# Reading a minibinder's interface with a YdeI/OmpD-associated protein

The target is a YdeI/OmpD-associated family protein from Pseudomonadota, possibly just one domain of it: PKLSFTNQEAWEAWLETHGEAVAGVWLRIAKRSAEQSTVSYAEAVESALCYGWIDGQKQAENEHYWLQQFTPRTAKSIWSKINTAKAE

The starting design is a 75-residue minibinder: SEREREIRFYKPILDLLIEYVRRLLEEARRRGDREFEEFLRRQLRVLLRVHPENRERAIEFIMPEIAEFQAERAQ

Folding the sequences together gives this model.
């Protein structure tokens, strides 16, 4: 599925609630020409890496947006493990 | 397991990168380079929160971003 988020907080909230139920997404990233803002590529990667997800392929979409794939790093990436690791 | 060894292998490497970023942050603060300081604080926050399975990718992602910022300041 293709998803779009206006900021990093929204993307992280999604990862927290859906990260164990979805095999991957394509995230729309605004180009500099776009008037509407989205979470930036760097912000999206940073949050994904904290939640056990990882960036994948890129894909062109149009003049204003491109798509960045994000997937769980493994099929067994689980949010509860992330929380446990933080306690260490 | 191999997964546990991989996770443990990158921990000390991540710790060295964290120390490096802290040193750069102190230097940026002393020079009054607020933009670089803010960038480095963000990178440090990520490194401290990164999922153990993603330590290698975080190192790979963050190192070039730091280098790019430094190159911009050298110009």
């Amino acid at each position: 599925p293709k998803l779009s988020f206006t900021n990093q907080e929204a993307w992280e909230a999604w990862l927290e609630t859906h990260g164990e139920a979805v095999a991957g997404v394509w995230l729309r990233i605004a180009k500099r020409s776009a008037e509407q803002s989205t979470v930036s590529y760097a912000e999206a990667v940073e949050s994904a890496l904290c939640y056990g997800w990882i960036d994948g392929q890129k894909q062109a979409e149009n003049e204003h947006y491109w798509l960045q794939q994000f997937t769980p790093r493994t099929a067994k990436s689980i949010w509860s493990k992330i929380n446990t690791a933080k306690a260490e | 397991s191999e997964r546990e060894r991989e996770i443990r292998f990158y921990k000390p490497i991540l710790d060295l990168l964290i120390e490096y970023v802290r040193r750069l942050l102190e230097e940026a603060r002393r020079r009054g380079d607020r933009e670089f300081e803010e960038f480095l604080r963000r990178q440090l926050r990520v490194l401290l929160r990164v999922h153990p399975e993603n330590r290698e990718r975080a190192i790979e992602f963050i190192m070039p971003e730091i280098a790019e910022f430094q190159a911009e300041r050298a110009q």

The site centers on a target helix carrying Y41, A42, V45, E46, L49 and C50. Beyond it come G52 and a strand with W53, I54 and D55, while R73 sits in a nearby loop. The binder meets this surface with its second helix, its third helix and the loop between them.

All structures and binding effects here are computed, not observed in an experiment. At each step a script mutates the best design so far, called the parent, and the variant is compared with it. Mutations always refer to the binder.

## 1. R42N/R49V

On helix 2, R42 grazes target E43 and E46, while R49 forms a salt bridge with target E12. What does R42N/R49V do to affinity?

Prediction: It lowers it sharply, and the parent stays.

No reliable pose emerges. Losing positive charge beside an acidic surface is a plausible cause, though the two mutations cannot be separated.

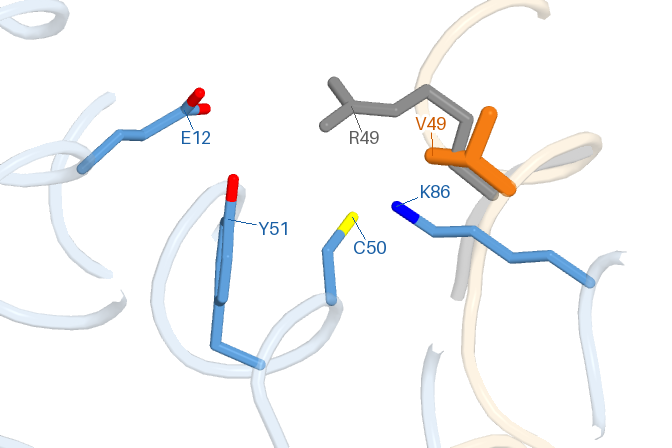
R49V on the parent's pose near target E12, C50 and Y51, with the old side chain gray, the new one orange and target residues blue. In every panel, a dashed line is a polar contact in that particular model; the text follows the consensus of the predictions, so the two can differ.

## 2. Q43N/H51M

Q43, on helix 2, hydrogen-bonds to target E46. In the loop, H51 makes a backbone hydrogen bond with target L49 and rests against target G52. Can Q43N/H51M be regarded as beneficial?

Prediction: No, it is highly detrimental, and is dropped.

The model cannot place this variant with confidence. Asparagine may be too short to reach target E46, or methionine may suit the loop poorly.

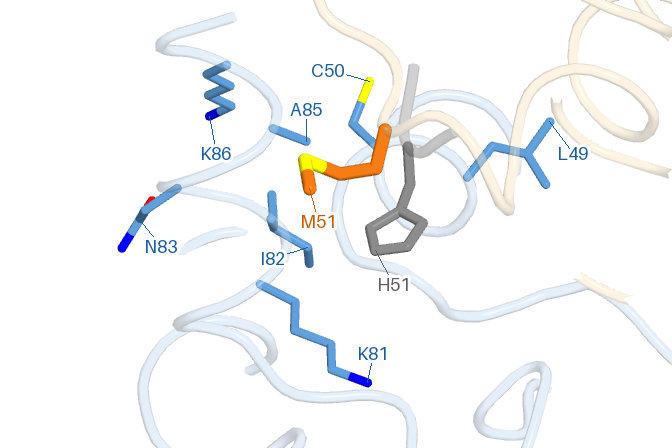
H51M on the parent's pose, near target L49, C50 and K81.

## 3. R3W/R57L

R3, on helix 1, only brushes target K76. R57, on helix 3, lies against target L49 and I54 and pairs with target D55. What does R3W/R57L do to the interaction?

Prediction: It loosens it greatly, so the parent stands.

There is no dependable pose to inspect, but R57L is the likelier culprit. Arginine offers a greasy stem for packing and a charged tip for the aspartate, and leucine can replace only the stem.

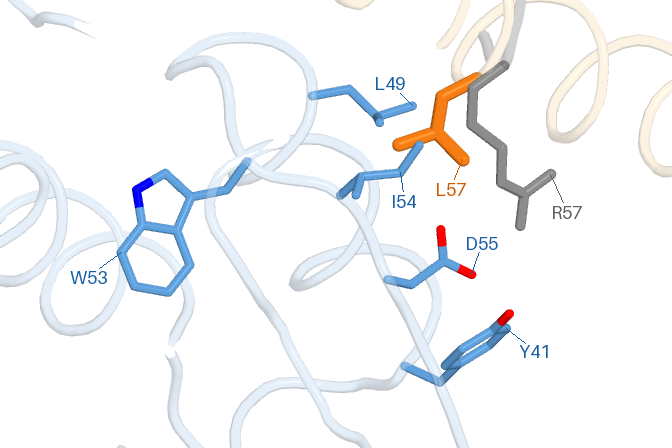
R57L on the parent's pose, beside target L49, I54 and D55.

## 4. E53D/N54H

In the loop, E53 has a backbone hydrogen bond to target R73. N54 hydrogen-bonds to the backbone of target L49 and W53 and also touches L49. Does E53D/N54H tend to improve or spoil binding?

Prediction: It spoils it badly, and is discarded.

The complex is left without a convincing pose. Asparagine's compact amide is well suited to bonding with an exposed backbone, and a bulkier ring may not reproduce that geometry.

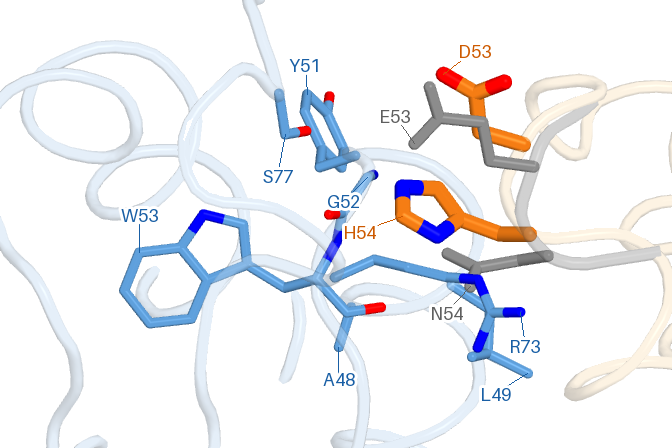
E53D/N54H on the parent's pose, near target L49, W53 and R73.

## 5. M63R/P64G

M63 and P64 sit in helix 3 without lasting target contacts. Is M63R/P64G a gain, a loss or neutral for binding?

Prediction: A gain, and this becomes the parent.

Neither new residue engages the target. However, R57 acquires a hydrogen bond to target Y41, while F61 loses its contact with that tyrosine. Removing a proline from within the helix may let it settle differently, although M63R could also contribute.

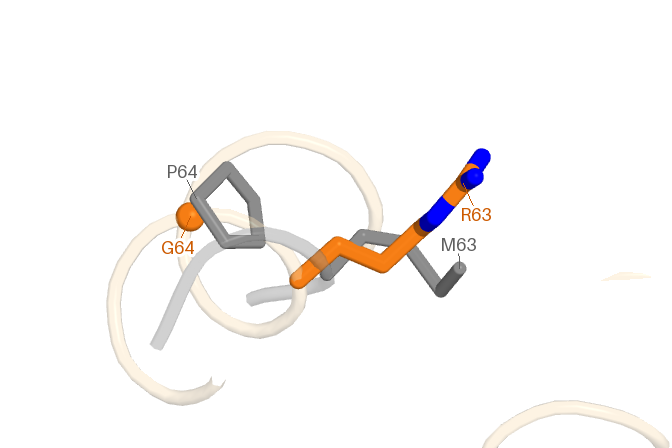
M63R/P64G, with no target residue close enough to draw.

## 6. H51P/I62V

H51 still has its backbone bond to target L49 and its contact with target G52. I62, on helix 3, has no steady partner on the target. Does H51P/I62V make the binder stick better?

Prediction: Yes, binding improves, and both mutations are carried forward.

The pose shifts, and P51 nestles against target C50. Proline has no backbone NH to donate, but it restricts the loop's shape, which may favor the new fit. The share owed to I62V is unknown.

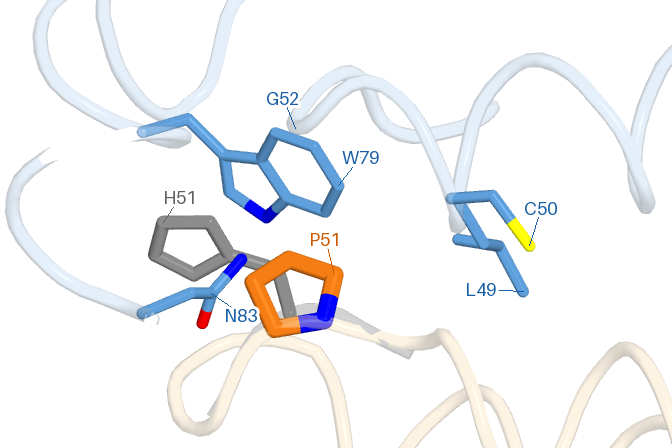
H51P, with the old binder laid onto the new pose, near target L49, C50 and G52.

## 7. R8M/R49K

R8, on helix 1, makes no sustained target contact, and R49 now leans on target C50. What happens to affinity with R8M/R49K?

Prediction: It is essentially unchanged, so the parent stays.

The pose moves, yet K49 also lies against target C50. Lysine preserves both the long stem and the positive charge, which probably makes it an adequate substitute.

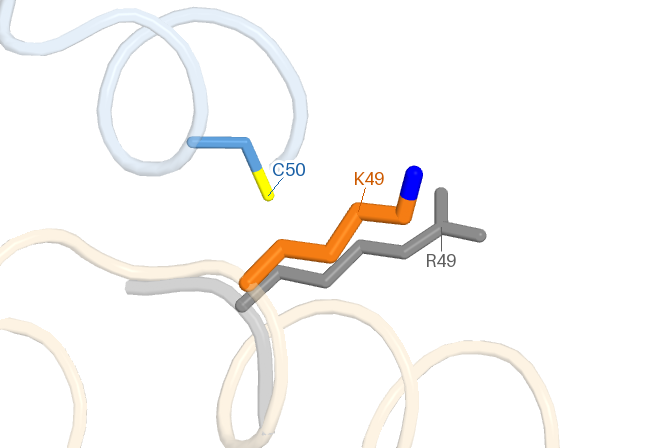
R49K beside target C50.

## 8. F61W/E65H

On helix 3, F61 covers target A42, V45 and E46, while E65 just reaches target A42. Is F61W/E65H beneficial for engaging the target?

Prediction: No, it is detrimental, and is not kept.

W61 contacts target Y41, A42 and V45, and H65 skims target A42 and E46. Back in the loop, N54 loses a hydrogen bond it had to target R73. The larger ring may sit differently enough to disturb the loop, but histidine could share the blame.

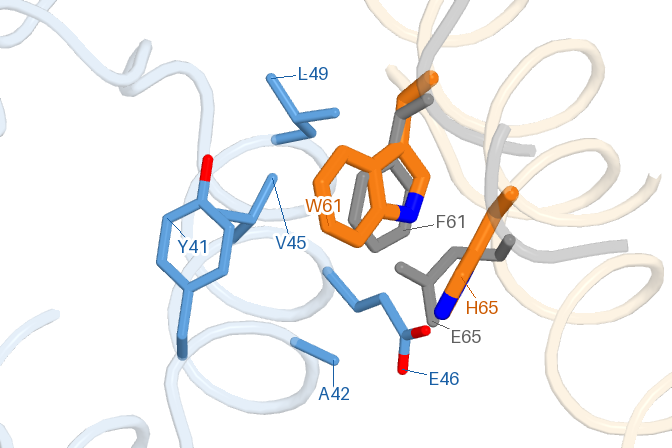
F61W/E65H near target Y41, A42, V45 and E46.

## 9. F39L/E65Q

F39, on helix 2, has no consistent target contact, and E65 is at the fringe of target A42. How does F39L/E65Q affect the interaction?

Prediction: It tightens it, giving a new parent.

The mutated positions make no new contacts. Instead, Q43 recovers its hydrogen bond to target E46, and V46 picks up target C50. Leucine may adjust how the binder's helices pack, or removing a negative charge may ease the approach to an acidic surface.

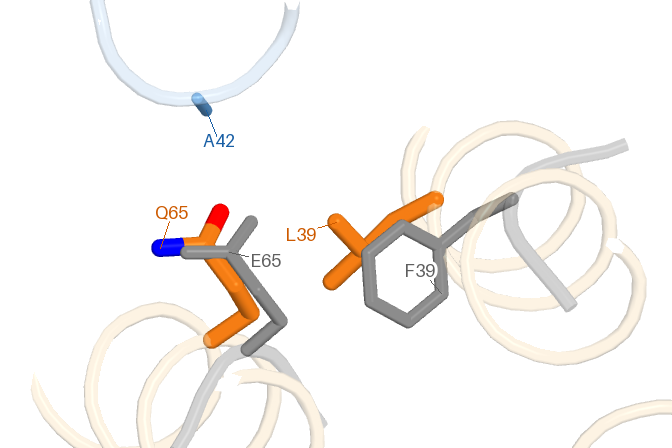
F39L/E65Q, with target A42.

## 10. V50S/E53D

In the loop, V50 rests on target L49, while E53 lies against target R73 and bonds to it through the backbone. Does V50S/E53D help or harm binding?

Prediction: It seems to do neither, and the parent remains.

S50 trades packing for a hydrogen bond to the backbone of target L49, and D53 keeps the R73 contacts. V46 moves from target C50 to L49, R45 meets target C50, and P51 adds target G52. These exchanges apparently balance out.

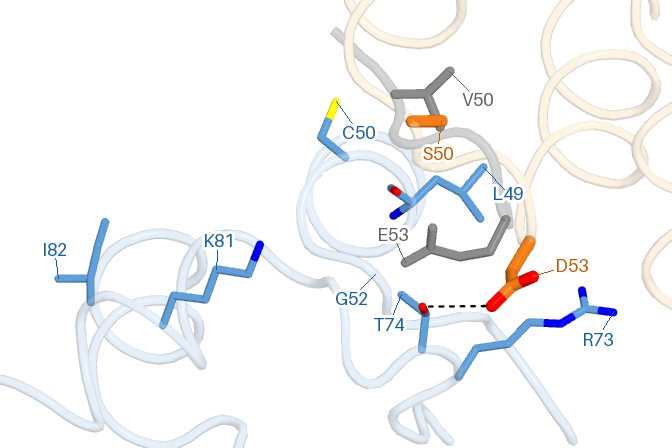
V50S/E53D near target L49, C50 and R73.

## 11. E53D/R55Y

E53 again starts against target R73, whereas R55, on helix 3, has no stable target contact. Is E53D/R55Y a gain, a loss or neutral?

Prediction: Neutral, so it is not adopted.

D53 loses the packing but retains the backbone bond, and Y55 finds no partner. E53D has now been tolerated twice, which points toward N54H as the problem in step 4, albeit in a different parent.

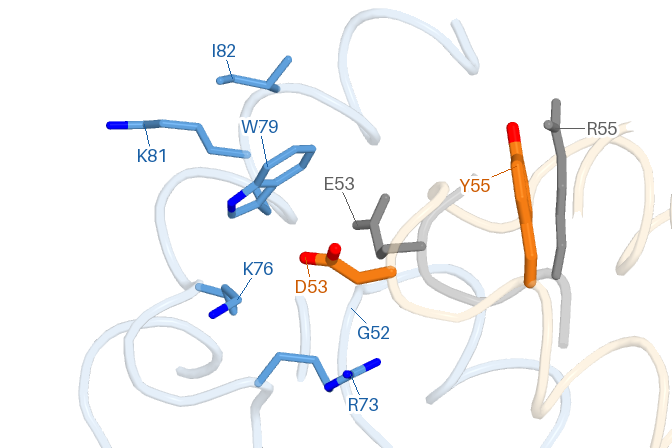
E53D/R55Y near target G52, R73 and K76.

## 12. R49E/F61M

R49 lies on target C50, and F61 spans target A42, V45 and E46. Does R49E/F61M give a better grip?

Prediction: No, binding gets much worse, and the parent stays.

No trustworthy pose is found. The variant reverses a charge and swaps a flat, rigid ring for a flexible chain, and either change could be costly.

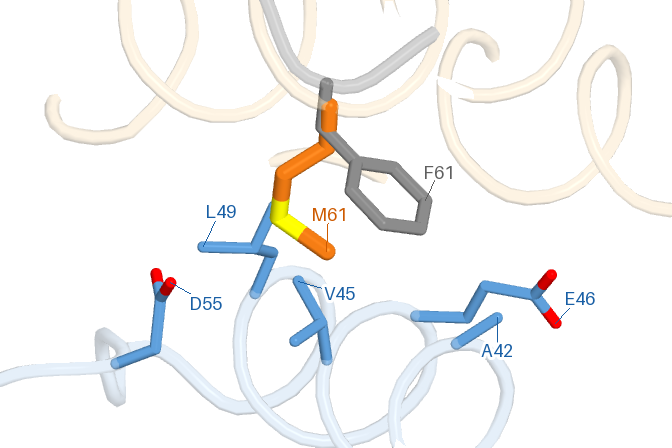
F61M on the parent's pose, near target A42, V45 and E46.

## 13. R42K/Q43K

R42 now hydrogen-bonds to target Q8 and both packs against and forms a salt bridge with target E46. Q43 hydrogen-bonds to the same glutamate. What does R42K/Q43K do to affinity?

Prediction: It leaves it about the same, and the parent is retained.

K42 makes only glancing contact with target E43 and E46, but K43 takes over the salt bridge. The glutamate seems able to accept a positive partner from either position.

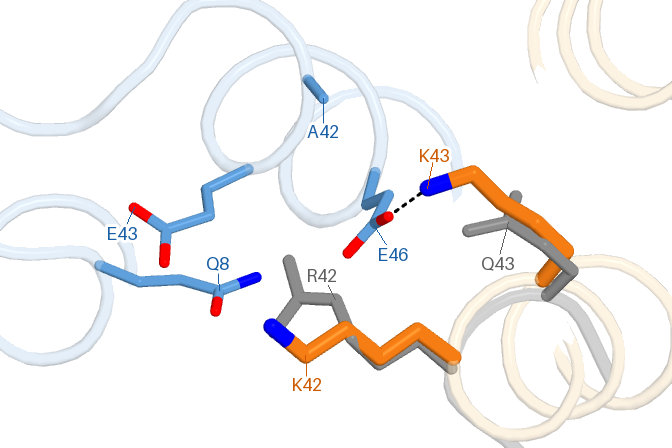
R42K/Q43K near target Q8, E43 and E46.

## 14. R49E/P51L

R49 and P51 both press against target C50. Can R49E/P51L be counted as beneficial?

Prediction: No, it is strongly detrimental, and is set aside.

E49 still touches target C50, though V46 no longer does. L51 restores the backbone bond to target L49 and reaches target Y51, G52, S80 and K81, so a lack of contacts hardly explains the result. The charge reversal shared with step 12 is suspect, as is the loss of proline's rigidity.

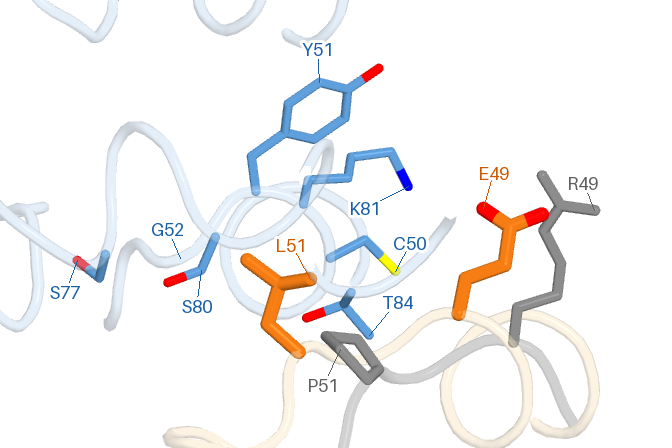
R49E/P51L near target C50, Y51, G52 and K81.

## 15. R3Q/R42G

R3 has no persistent target contact in this parent, while R42 engages target Q8 and E46. What does R3Q/R42G do to the interaction?

Prediction: It loosens it, so the parent stands.

Neither new residue holds the target, and V46 loses target C50. Unlike in step 13, no new positive charge compensates at target E46. Glycine may also weaken helix 2.

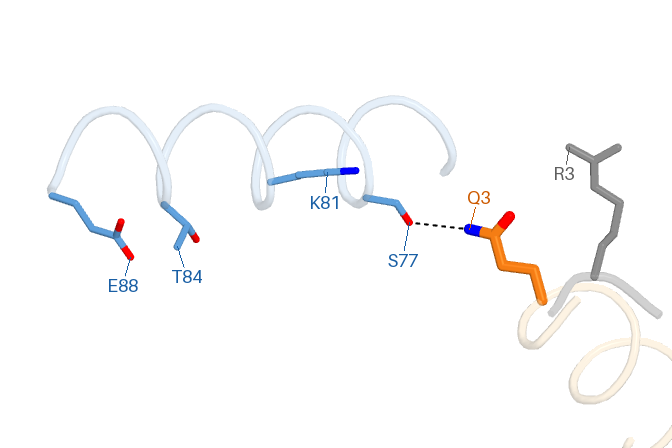
R3Q near target S77, K81, T84 and E88.

## 16. P51N/R57L

P51 sits against target C50. R57 hydrogen-bonds to target Y41, lies along target L49 and I54, and pairs with target D55. Is P51N/R57L likely to improve or spoil binding?

Prediction: It spoils it severely, and is dropped.

The pose shifts. N51 makes histidine's old contacts with target L49 and G52, F61 gains target L49, and V46 loses target C50. L57 touches target I54 and R73 but cannot make arginine's polar bonds. That loss probably matters, as in step 3, although the loop has changed too.

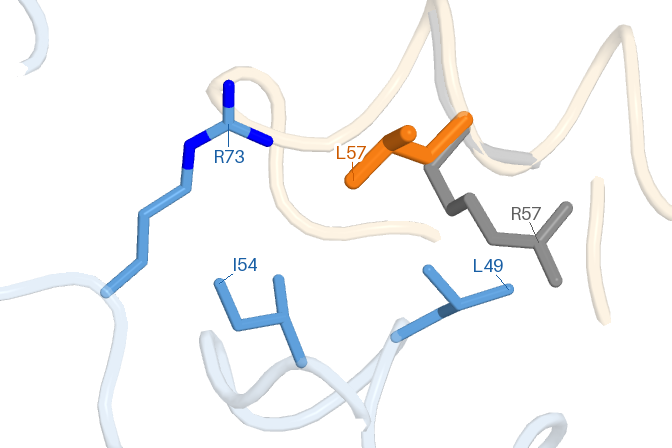
R57L, with the old binder laid onto the new pose, near target L49, I54 and R73.

## 17. R57K/F61D

R57 links target Y41, L49, I54 and D55, while F61 covers target A42, V45 and E46. Is R57K/F61D a gain, a loss or neutral?

Prediction: A large loss, so the parent stays.

The model settles on no credible pose. Aspartate would put a negative charge on a nonpolar patch beside target E46. That could account for the result by itself, leaving open whether lysine can serve at 57.

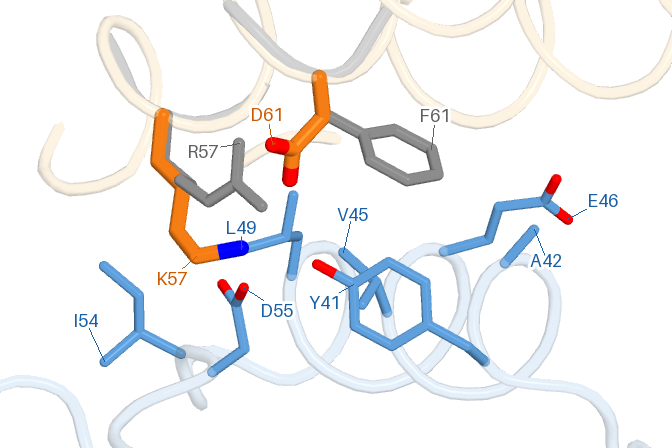
R57K/F61D on the parent's pose, near target Y41, V45, E46 and D55.

## 18. R3A/V46H

R3 lacks a steady target contact, whereas V46, on helix 2, fits against target E46 and C50. Does R3A/V46H make the binder hold on better?

Prediction: No, binding is far weaker, and the variant is discarded.

Its placement is too uncertain to read contacts from. Histidine is larger and more polar than valine, so crowding against the target helix is a reasonable guess.

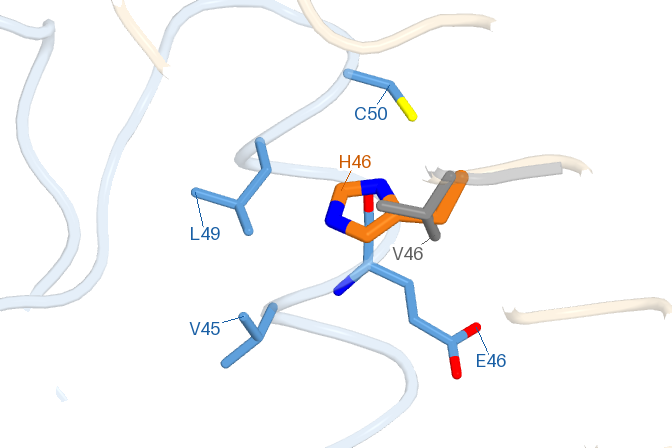
V46H on the parent's pose, near target V45, E46, L49 and C50.

## What this target wants

The best design comes from step 9 and carries F39L/H51P/I62V/M63R/P64G/E65Q. It has a confidently modelled interface and is predicted to bind far better than the start.

Its sequence is: SEREREIRFYKPILDLLIEYVRRLLEEARRRGDREFEELLRRQLRVLLRVPPENRERAIEFVRGQIAEFQAERAQ

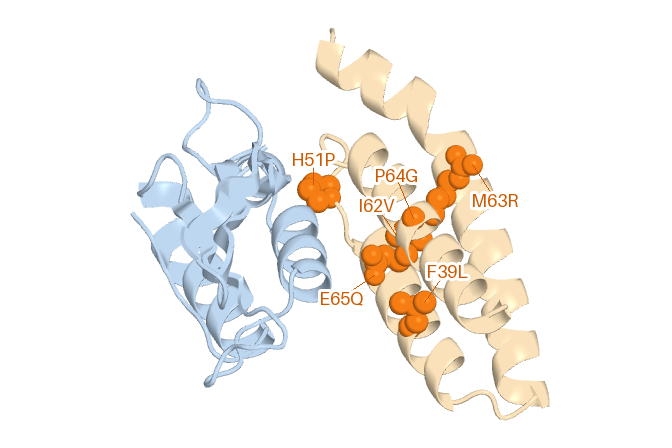
The final complex, with the target pale blue, the binder pale orange and the side chains that differ from the start as orange spheres.

Mutations came in pairs, so preferences at single positions are inferences. On helix 2, the predictions favor a positive charge at 42 or 43 to meet target E46. They also favor a compact nonpolar residue at 46 and arginine or lysine at 49, both against target C50.

In the loop, they favor proline at 51, also against target C50, and asparagine at 54 to bond with the backbone of target L49 and W53. Position 50 appears to accept valine or serine, and 53 either acidic residue.

On helix 3, they favor arginine at 57, which combines packing on target L49 and I54 with polar bonds to target Y41 and D55. Phenylalanine at 61 suits the patch around target A42 and V45. Positions outside the interface deserve attention too, since most of the retained mutations have no steady target contact.

The predictions argue against acidic residues at 49 or 61, histidine at 46 or 54, leucine at 57, and removing the charge at 42 without replacing it. Extra contacts alone are no guarantee of better predicted binding.